# Swapping side chains on a nitroreductase minibinder

The target is a nitroreductase from Bacillales.

Target sequence: MDVLETIKARRSARSFTDQRLEPHIVEAIKEAILHSPSASNAQESHFVIIQDEVRIRHIKRFAQGLSGVPAAVVVLCSNHQEALARGGADSADTLRFINLGVAASVIMLTAQSLGASSCPVRSFHAPSISAITGLPEEVKPELLISLGYADKPPRPKTSKPPKEMISFERYGN

Starting minibinder: MTLEELLELGRELAKKHGVKNARLAILRKEDGSAYLGLIREDESVAEAFSVDDVDIEDEIPAGEIKEYDLDN

Computed backbone of the complex, before any changes:
């Protein structure tokens, strides 16, 4: 599947079968993280890939936004102090979140290209996720990605007209 | 707060959210705090939050999670 077809096909999944992720999909997701445009220079980023059913259930108990029972969860984290020390205030305040957003997109598109489904999850109790995953105090979870195999069709998608989102040369053109 | 007080807090929150037959997940920390998750019948979570100054060492080992029916 080419990249544009993958981008067009990817839809958030909120209900999953009980099928486990195949090992080659997990390996591809690791490769995607390591080759993310931000990963090599984003020393403040950290990713916890969780496949253990018990740990996923525990995460779900403290994550309002995690729907269904995914086969895996990726916890996308950053270290504010490390970002500040290495890249200054701009990195600590802004760039670290941009880096995680890029990685999240790459993870989700990689999963889609291999026939897996995903959903970004932003509503969760961060201290609980930290405790469950053993994160040190300075490393904060910022986003979760559910991974699995969808068992229901995606929700209807609504889009703005392209000119409301895209301009050429100057705003509004 | 004792375990029974935490369960009563859970019942009050369940009422606020209109949730019946709820469960409460409790994660105890060594520092005397706990994290709570209010669980609906369909296994979804209505709310998750922190509580300080708990006294539940006899019921829940540090770092462990236990779930309780709220009987509501």
């Amino acid at each position: 599947m080419d990249v544009l077809e993958t981008i067009k096909a990817r839809r958030s999944a909120r209900s999953f079968t009980d099928q486990r992720l195949e090992p080659h999909i997990v390996e591809a997701i690791k490769e995607a993280i390591l080759h993310s445009p931000s990963a090599s220079n984003a020393q403040e980023s950290h990713f916890v890939i969780i496949q253990d059913e018990v740990r996923i259930r525990h995460i779900k108990r403290f994550a309002q936004g995690l729907s269904g029972v995914p086969a895996a969860v990726v916890v996308l984290c950053s270290n504010h102090q490390e970002a500040l020390a290495r890249g200054g205030a701009d990195s600590a305040d802004t760039l670290r979140f941009i880096n995680l957003g890029v990685a999240a997109s790459v993870i989700m598109l990689t999963a889609q290209s291999l026939g897996a489904s995903s959903c970004p999850v932003r509503s969760f109790h961060a201290p609980s996720i930290s405790a469950i995953t053993g994160l040190p105090e300075e490393v904060k979870p910022e986003l979760l990605i559910s991974l699995g195999y969808a068992d229901k069709p995606p929700r209807p998608k609504t889009s703005k007209p392209p000119k409301e989102m895209i301009s050429f040369e100057r705003y509004g053109n | 707060m004792t375990l029974e007080e935490l369960l009563e807090l859970g019942r009050e929150l369940a009422k606020k959210h209109g949730v019946k037959n709820a469960r409460l997940a409790i994660l105890r920390k060594e520092d005397g705090s706990a994290y709570l998750g209010l669980i609906r019948e369909d296994e979804s979570v209505a709310e998750a939050f922190s509580v300080d100054d708990v006294d539940i060492e006899d019921e829940i080992p540090a770092g462990e999670i236990k779930e309780y029916d709220l009987d509501n």

Every structure and binding effect described here is inferred by computation, not observed in an experiment.

## Step 1: Val45→Tyr

Tighter or looser binding after Val45→Tyr? Looser, the prediction says. Val45 sits in a binder loop, resting against the target's Arg61 and Gln64. The tyrosine variant cannot be placed reliably on the target, perhaps because the ring needs more room than this spot offers. The starting design remains the baseline.

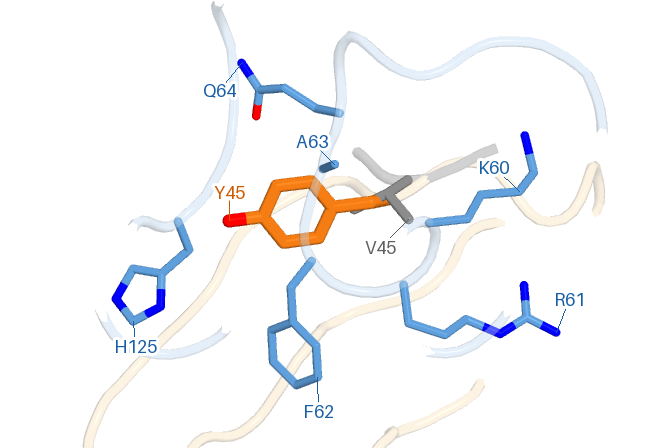
Val45→Tyr, with the old side chain gray, the new one orange and target residues, including Arg61 and Gln64, blue. Dashes in these pictures mark polar contacts in a single prediction; the discussion ignores those that don't recur across predictions.

## Step 2: Ala25→Gln and Tyr35→Phe

Can I order Ala25→Gln with Tyr35→Phe without worrying about losing binding? No, predicted binding drops sharply. Ala25, on the binder's first strand, touches target Arg61 and Phe62. Tyr35, on the second, lies against target Phe62, His125, Pro127 and Ser128. No dependable complex emerges, and the cause could be glutamine's bulk, the missing hydroxyl or both.

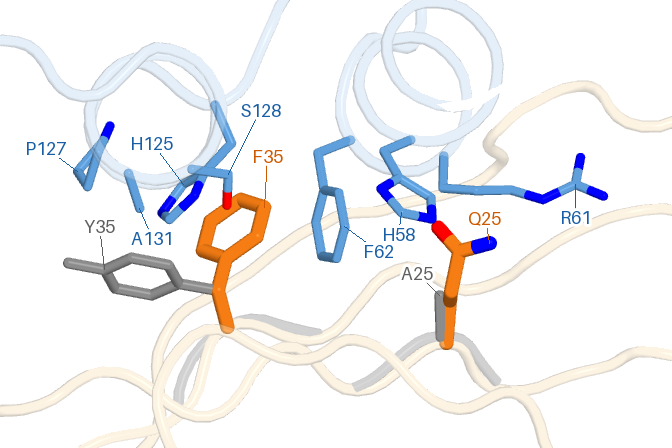
Ala25→Gln and Tyr35→Phe overlaid on the baseline pose, with target Arg61, Phe62, His125 and Pro127.

## Step 3: Glu67→Trp

After Glu67→Trp, how well does this binder bind? Far less well, according to the model. From the fourth strand, Glu67 leans on target Arg61 and forms a salt bridge with it. Tryptophan's placement is uncertain, but a neutral ring cannot replace that charge pairing, which plausibly explains the loss.

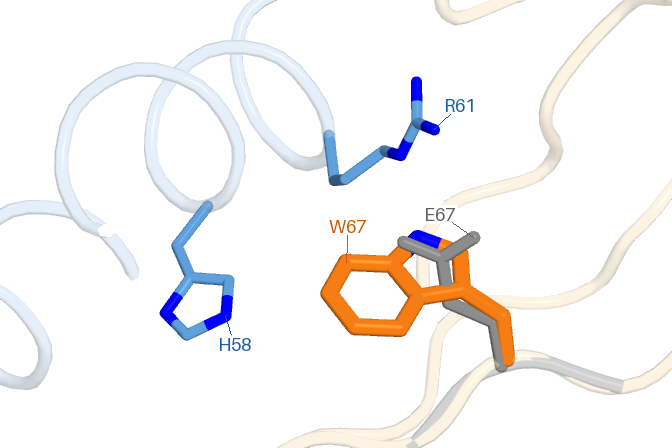
Glu67→Trp overlaid on the baseline pose, with target His58 and Arg61.

## Step 4: Lys16→Glu and Ser50→Glu

Which way does affinity move with Lys16→Glu and Ser50→Glu? Downward, in the prediction. Lys16, in the binder's first helix, has no lasting contact with the target, while Ser50, on the third strand, hydrogen bonds to target His125. The new contacts are unresolved. Glutamate may be too long to keep that bond, though the charge reversal could also matter.

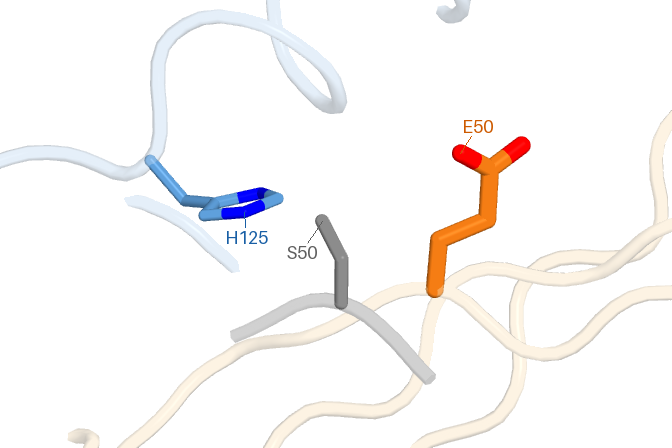
Ser50→Glu beside target His125.

## Step 5: Ser50→Tyr

What does Ser50→Tyr do to the bound state? It is predicted to destabilise it severely. Serine's short side chain puts a hydroxyl within bonding distance of target His125, whereas the variant finds no convincing fit. Tyrosine carries its hydroxyl much farther out, so reach may matter as much as chemistry here.

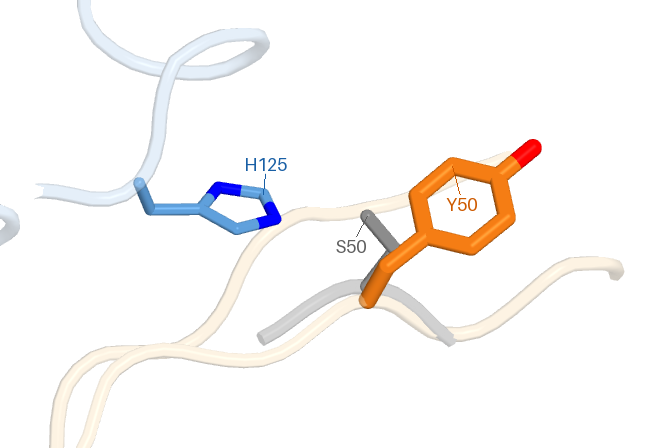
Ser50→Tyr overlaid on the baseline pose, with target His125.

## Step 6: Ala48→Tyr

Is binding tighter or looser after Ala48→Tyr? The computed binding is looser. Ala48, on the third strand, tucks its methyl group against target Phe62 and His125. With tyrosine, the binder's position becomes uncertain. Aromatic neighbours can favor another ring, but there is probably too little space for one here.

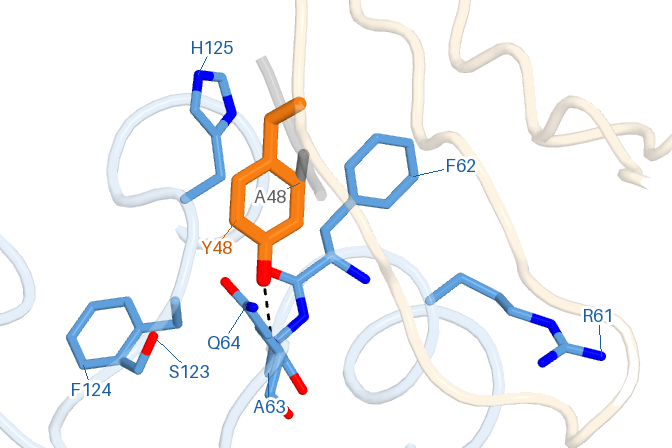
Ala48→Tyr among target residues including Phe62, Gln64 and His125.

## Step 7: Tyr35→Phe and Ser50→Glu

Can I order Tyr35→Phe with Ser50→Glu and expect to keep binding? No, binding is predicted to drop. Both original residues meet target His125, one through packing and the other through a hydrogen bond. The variant gives no trustworthy arrangement. Disruption around that histidine is a reasonable guess, but neither swap has been tested alone.

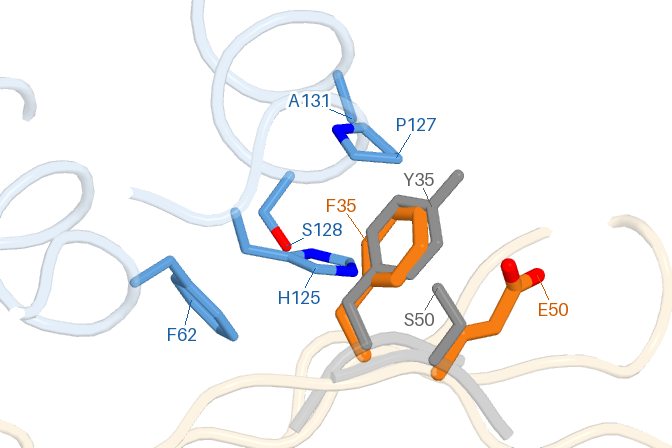
Tyr35→Phe and Ser50→Glu, with target Phe62, His125, Pro127 and Ser128.

## Step 8: Ile39→Glu

How well does the binder hold on after Ile39→Glu? Less well than before, by prediction. Ile39, on the second strand, presses against target Arg61. An acid near arginine could make a salt bridge, yet no settled complex appears. Arginine also offers a hydrocarbon stem and a flat face, which may be better served here by nonpolar packing.

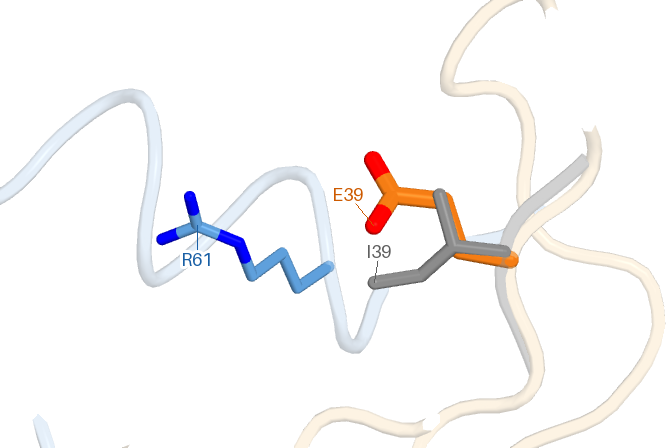
Ile39→Glu beside target Arg61.

## Step 9: Glu30→Lys

In which direction does Glu30→Lys move affinity? Predicted affinity goes up. Neither side chain makes a persistent contact with the target from this binder loop, so contacts do not explain the gain. The binder is rich in acidic residues, and a shift in charge balance might help indirectly. Lys30 joins the baseline.

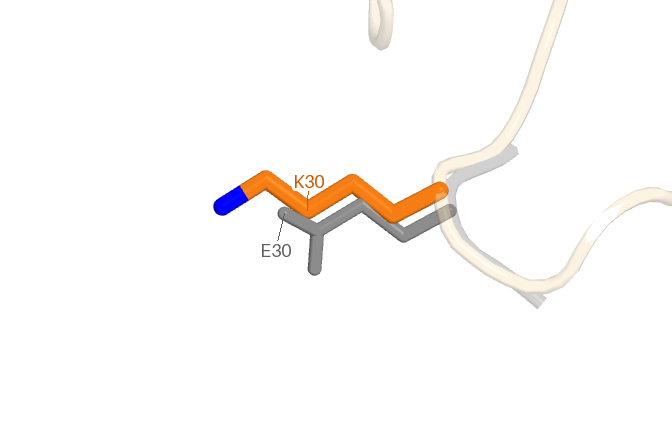
Glu30→Lys, with no target residue near enough to draw.

## Step 10: Tyr35→Leu

How would you characterise the impact of Tyr35→Leu on the bound state? The modelled complex is strongly destabilised. Leucine still touches target Pro127 and Ser128 but loses Phe62 and His125, and the hydrogen bond from binder Ser50 to His125 disappears too. The tyrosine appears to cover this patch while also supporting a neighbouring interaction.

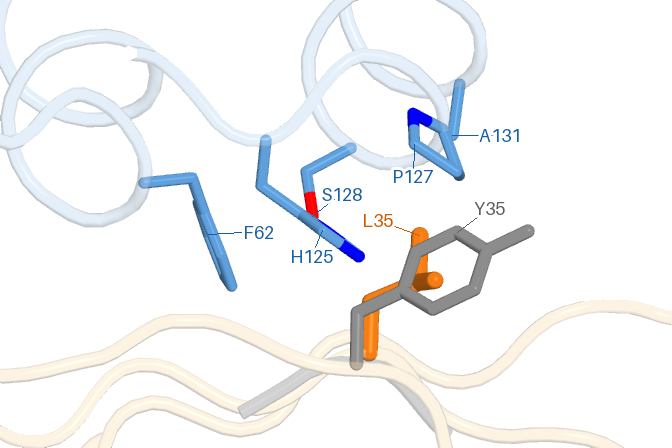
Tyr35→Leu, with target Phe62, His125, Pro127 and Ser128.

## Step 11: Ala25→Met and Glu47→Arg

Tighter or looser with Ala25→Met and Glu47→Arg? Much looser, as computed. In this baseline, Ala25 rests on target Arg61, and Glu47, on the third strand, only grazes target Gln64. The variant's contacts cannot be assigned. Methionine may crowd the interface, or the charge reversal may be costly, and this step cannot separate the two.

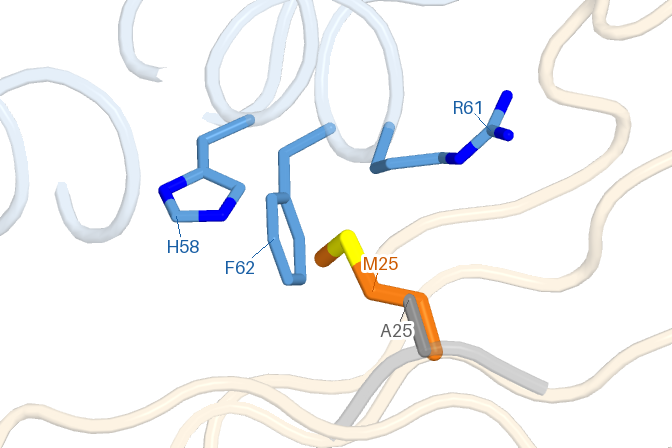
Ala25→Met overlaid on the baseline pose, with target His58, Arg61 and Phe62.

## Step 12: Ala46→Val and Glu47→Phe

Is it safe to order Ala46→Val with Glu47→Phe? No, a large loss of binding is expected. Both third-strand residues merely brush target Gln64, yet replacing them leaves no well-defined complex. Such light contacts say little about why, though this edge may tolerate extra hydrophobic bulk poorly.

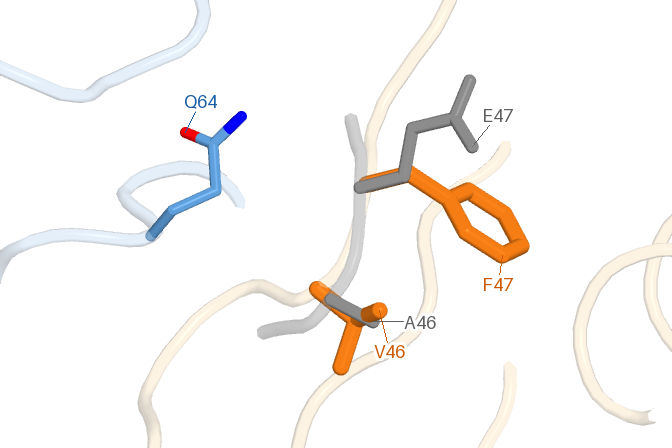
Ala46→Val and Glu47→Phe overlaid on the baseline pose, with target Gln64.

## Step 13: Tyr35→Ile and Ile39→Gln

After Tyr35→Ile and Ile39→Gln, how well does the design bind? Far less well, the model suggests. The swaps remove the ring spanning target Phe62, His125, Pro127 and Ser128, along with a nonpolar partner for target Arg61. Where the replacements sit is unclear, and lost packing at either site could contribute.

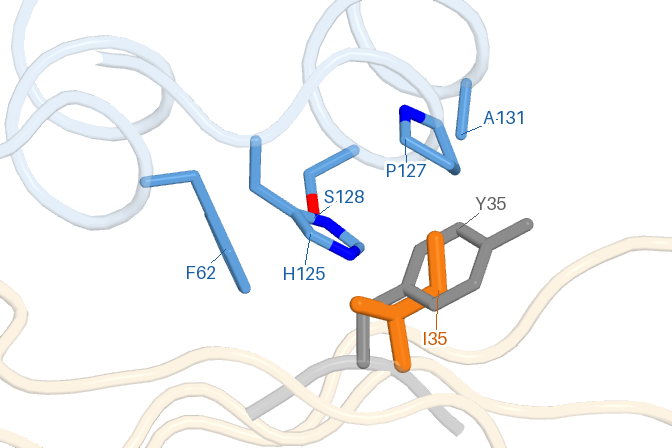
Tyr35→Ile, with target Phe62, His125, Pro127 and Ser128.

## Step 14: Lys29→Met

Where does affinity go with Lys29→Met? Steeply downward, in the calculation. Lys29, on the binder's first strand, has no consistent target partner, yet the methionine variant cannot be positioned with confidence. The contacts leave this unexplained, although the positive charge might matter at longer range or within the binder.

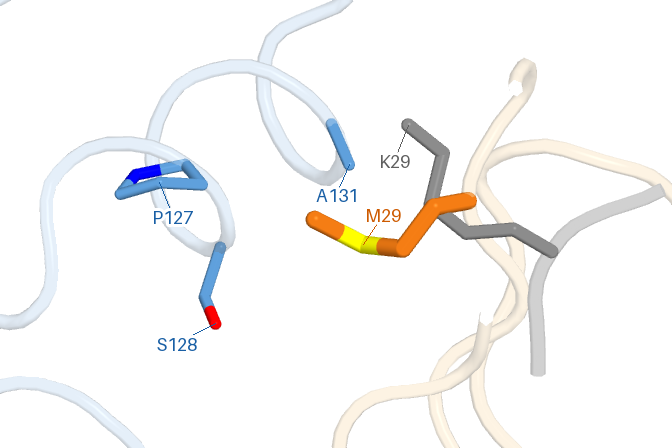
Lys29→Met, with target Pro127, Ser128 and Ala131.

## Step 15: Leu27→Tyr and Val45→Glu

How does the bound state respond to Leu27→Tyr and Val45→Glu? It is greatly destabilised in the prediction. Leu27, on the first strand, meets the target's nonpolar Ala131 and Ile132, while Val45 meets target Arg61 and Gln64. No clear binding geometry remains. Both replacements are larger and more polar, and either could fit badly.

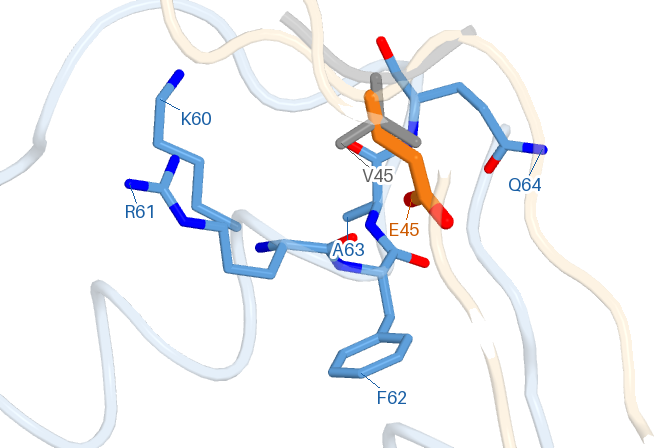
Val45→Glu overlaid on the baseline pose, with target residues Lys60 to Gln64.

## Step 16: Glu47→Thr

Does Glu47→Thr make binding tighter or looser? Far looser, as modelled. Threonine skims target Gln64 just as glutamate does. Elsewhere, binder Leu27 trades its contact with target Ala131 for one with Phe62. That hints at a shift in seating, but hardly accounts for so large a drop.

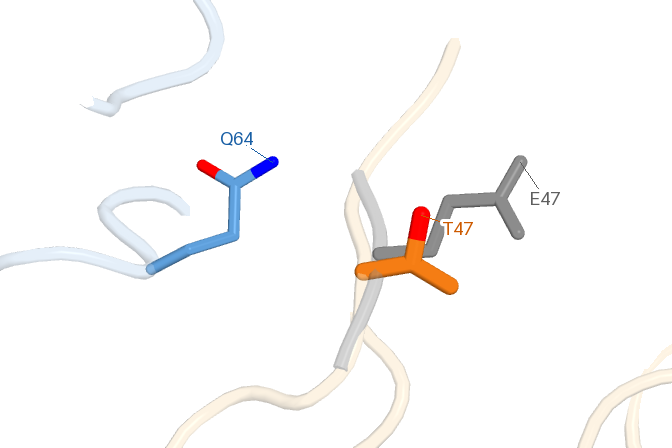
Glu47→Thr beside target Gln64.

## Step 17: Glu43→Asp and Val45→Ala

Can I order Glu43→Asp with Val45→Ala without risking binding? Yes, predicted binding improves greatly. In this binder loop, Asp43 keeps glutamate's salt bridge to target Arg61 and adds a backbone hydrogen bond with it. Ala45 still touches target Gln64 but gives up valine's contact with Arg61. Shorter side chains may let the loop settle more comfortably, though neither swap can take the credit alone. Both join Lys30 in the baseline.

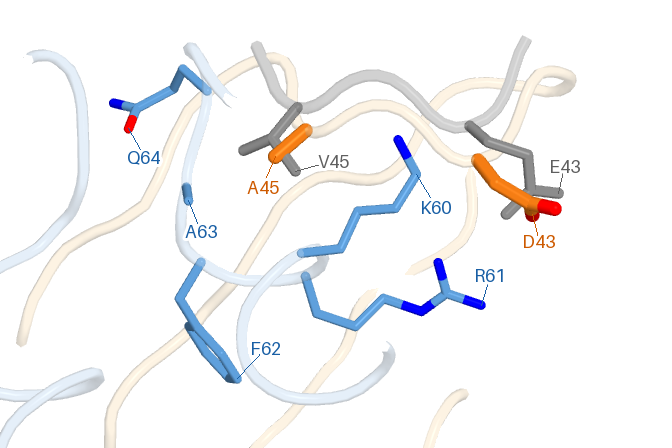
Glu43→Asp and Val45→Ala, with target residues including Arg61 and Gln64.

## Step 18: Tyr35→Leu and Ala46→Ser

How well does the binder bind after Tyr35→Leu and Ala46→Ser? Much less well than the baseline, by prediction. Ser46 turns a glancing contact with target Gln64 into a backbone hydrogen bond, and binder Leu27, Lys29 and Ala45 pick up target Ile132, Ala131 and Arg61, respectively.

However, Leu35 loses target His125 while keeping Phe62, Pro127 and Ser128. Binder Ser50 loses its bond to that histidine, and binder Ala25 leaves Arg61. The echo of step 10 suggests that the new contacts cannot make up for letting go of His125. Neither swap is kept.

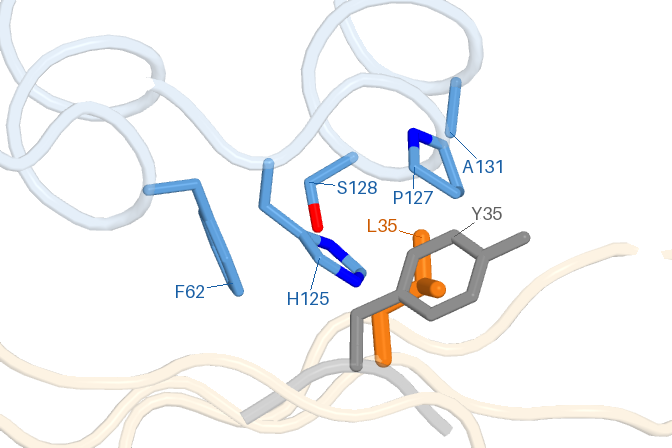
Tyr35→Leu, with target Phe62, His125, Pro127, Ser128 and Ala131.

## What this target wants from a binder

The best design carries Glu30→Lys, Glu43→Asp and Val45→Ala. It is predicted to bind far better than the starting design, with a confidently modelled interface.

Final sequence: MTLEELLELGRELAKKHGVKNARLAILRKKDGSAYLGLIREDDSAAEAFSVDDVDIEDEIPAGEIKEYDLDN

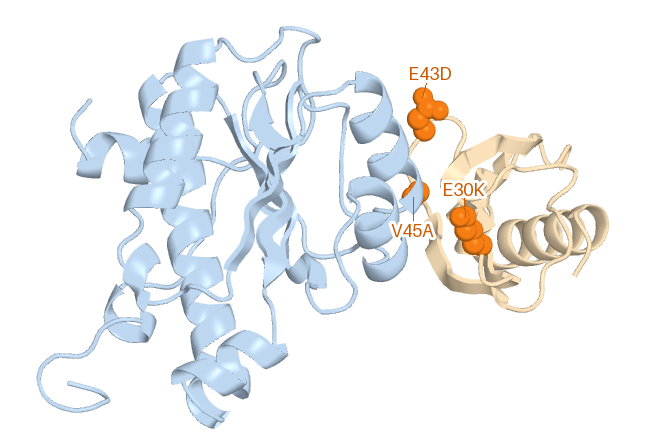
The final complex, with the target pale blue, the binder pale orange and the side chains changed from the start as orange spheres.

The predictions favor a binder that surrounds target Arg61 with both charge and packing. Binder Asp43 and Glu67 supply salt bridges, while Ala25 and Ile39 supply nonpolar surfaces. Binder Arg23 leaves a like charge close by, with an untested effect. In the binder's loop, the shorter pair of Asp43 and Ala45 is preferred, with the alanine resting on target Gln64.

Around target Phe62 and His125, the predictions favor tyrosine at binder position 35, a small residue at 48 and a short hydrogen-bonding side chain at 50. Binder Ile65, never varied, adds hydrophobic packing against target His58, Phe62 and Ile132. The binder's Lys29, Lys30 and Glu47 are also preferred over the alternatives tried, despite little or no direct contact.

The computed results argue against putting large rings at binder positions 45, 48, 50 or 67, placing an acid at 39, or trading Tyr35 for an aliphatic residue. They favor keeping small side chains small and preserving the hold on both Arg61 and His125 of the target.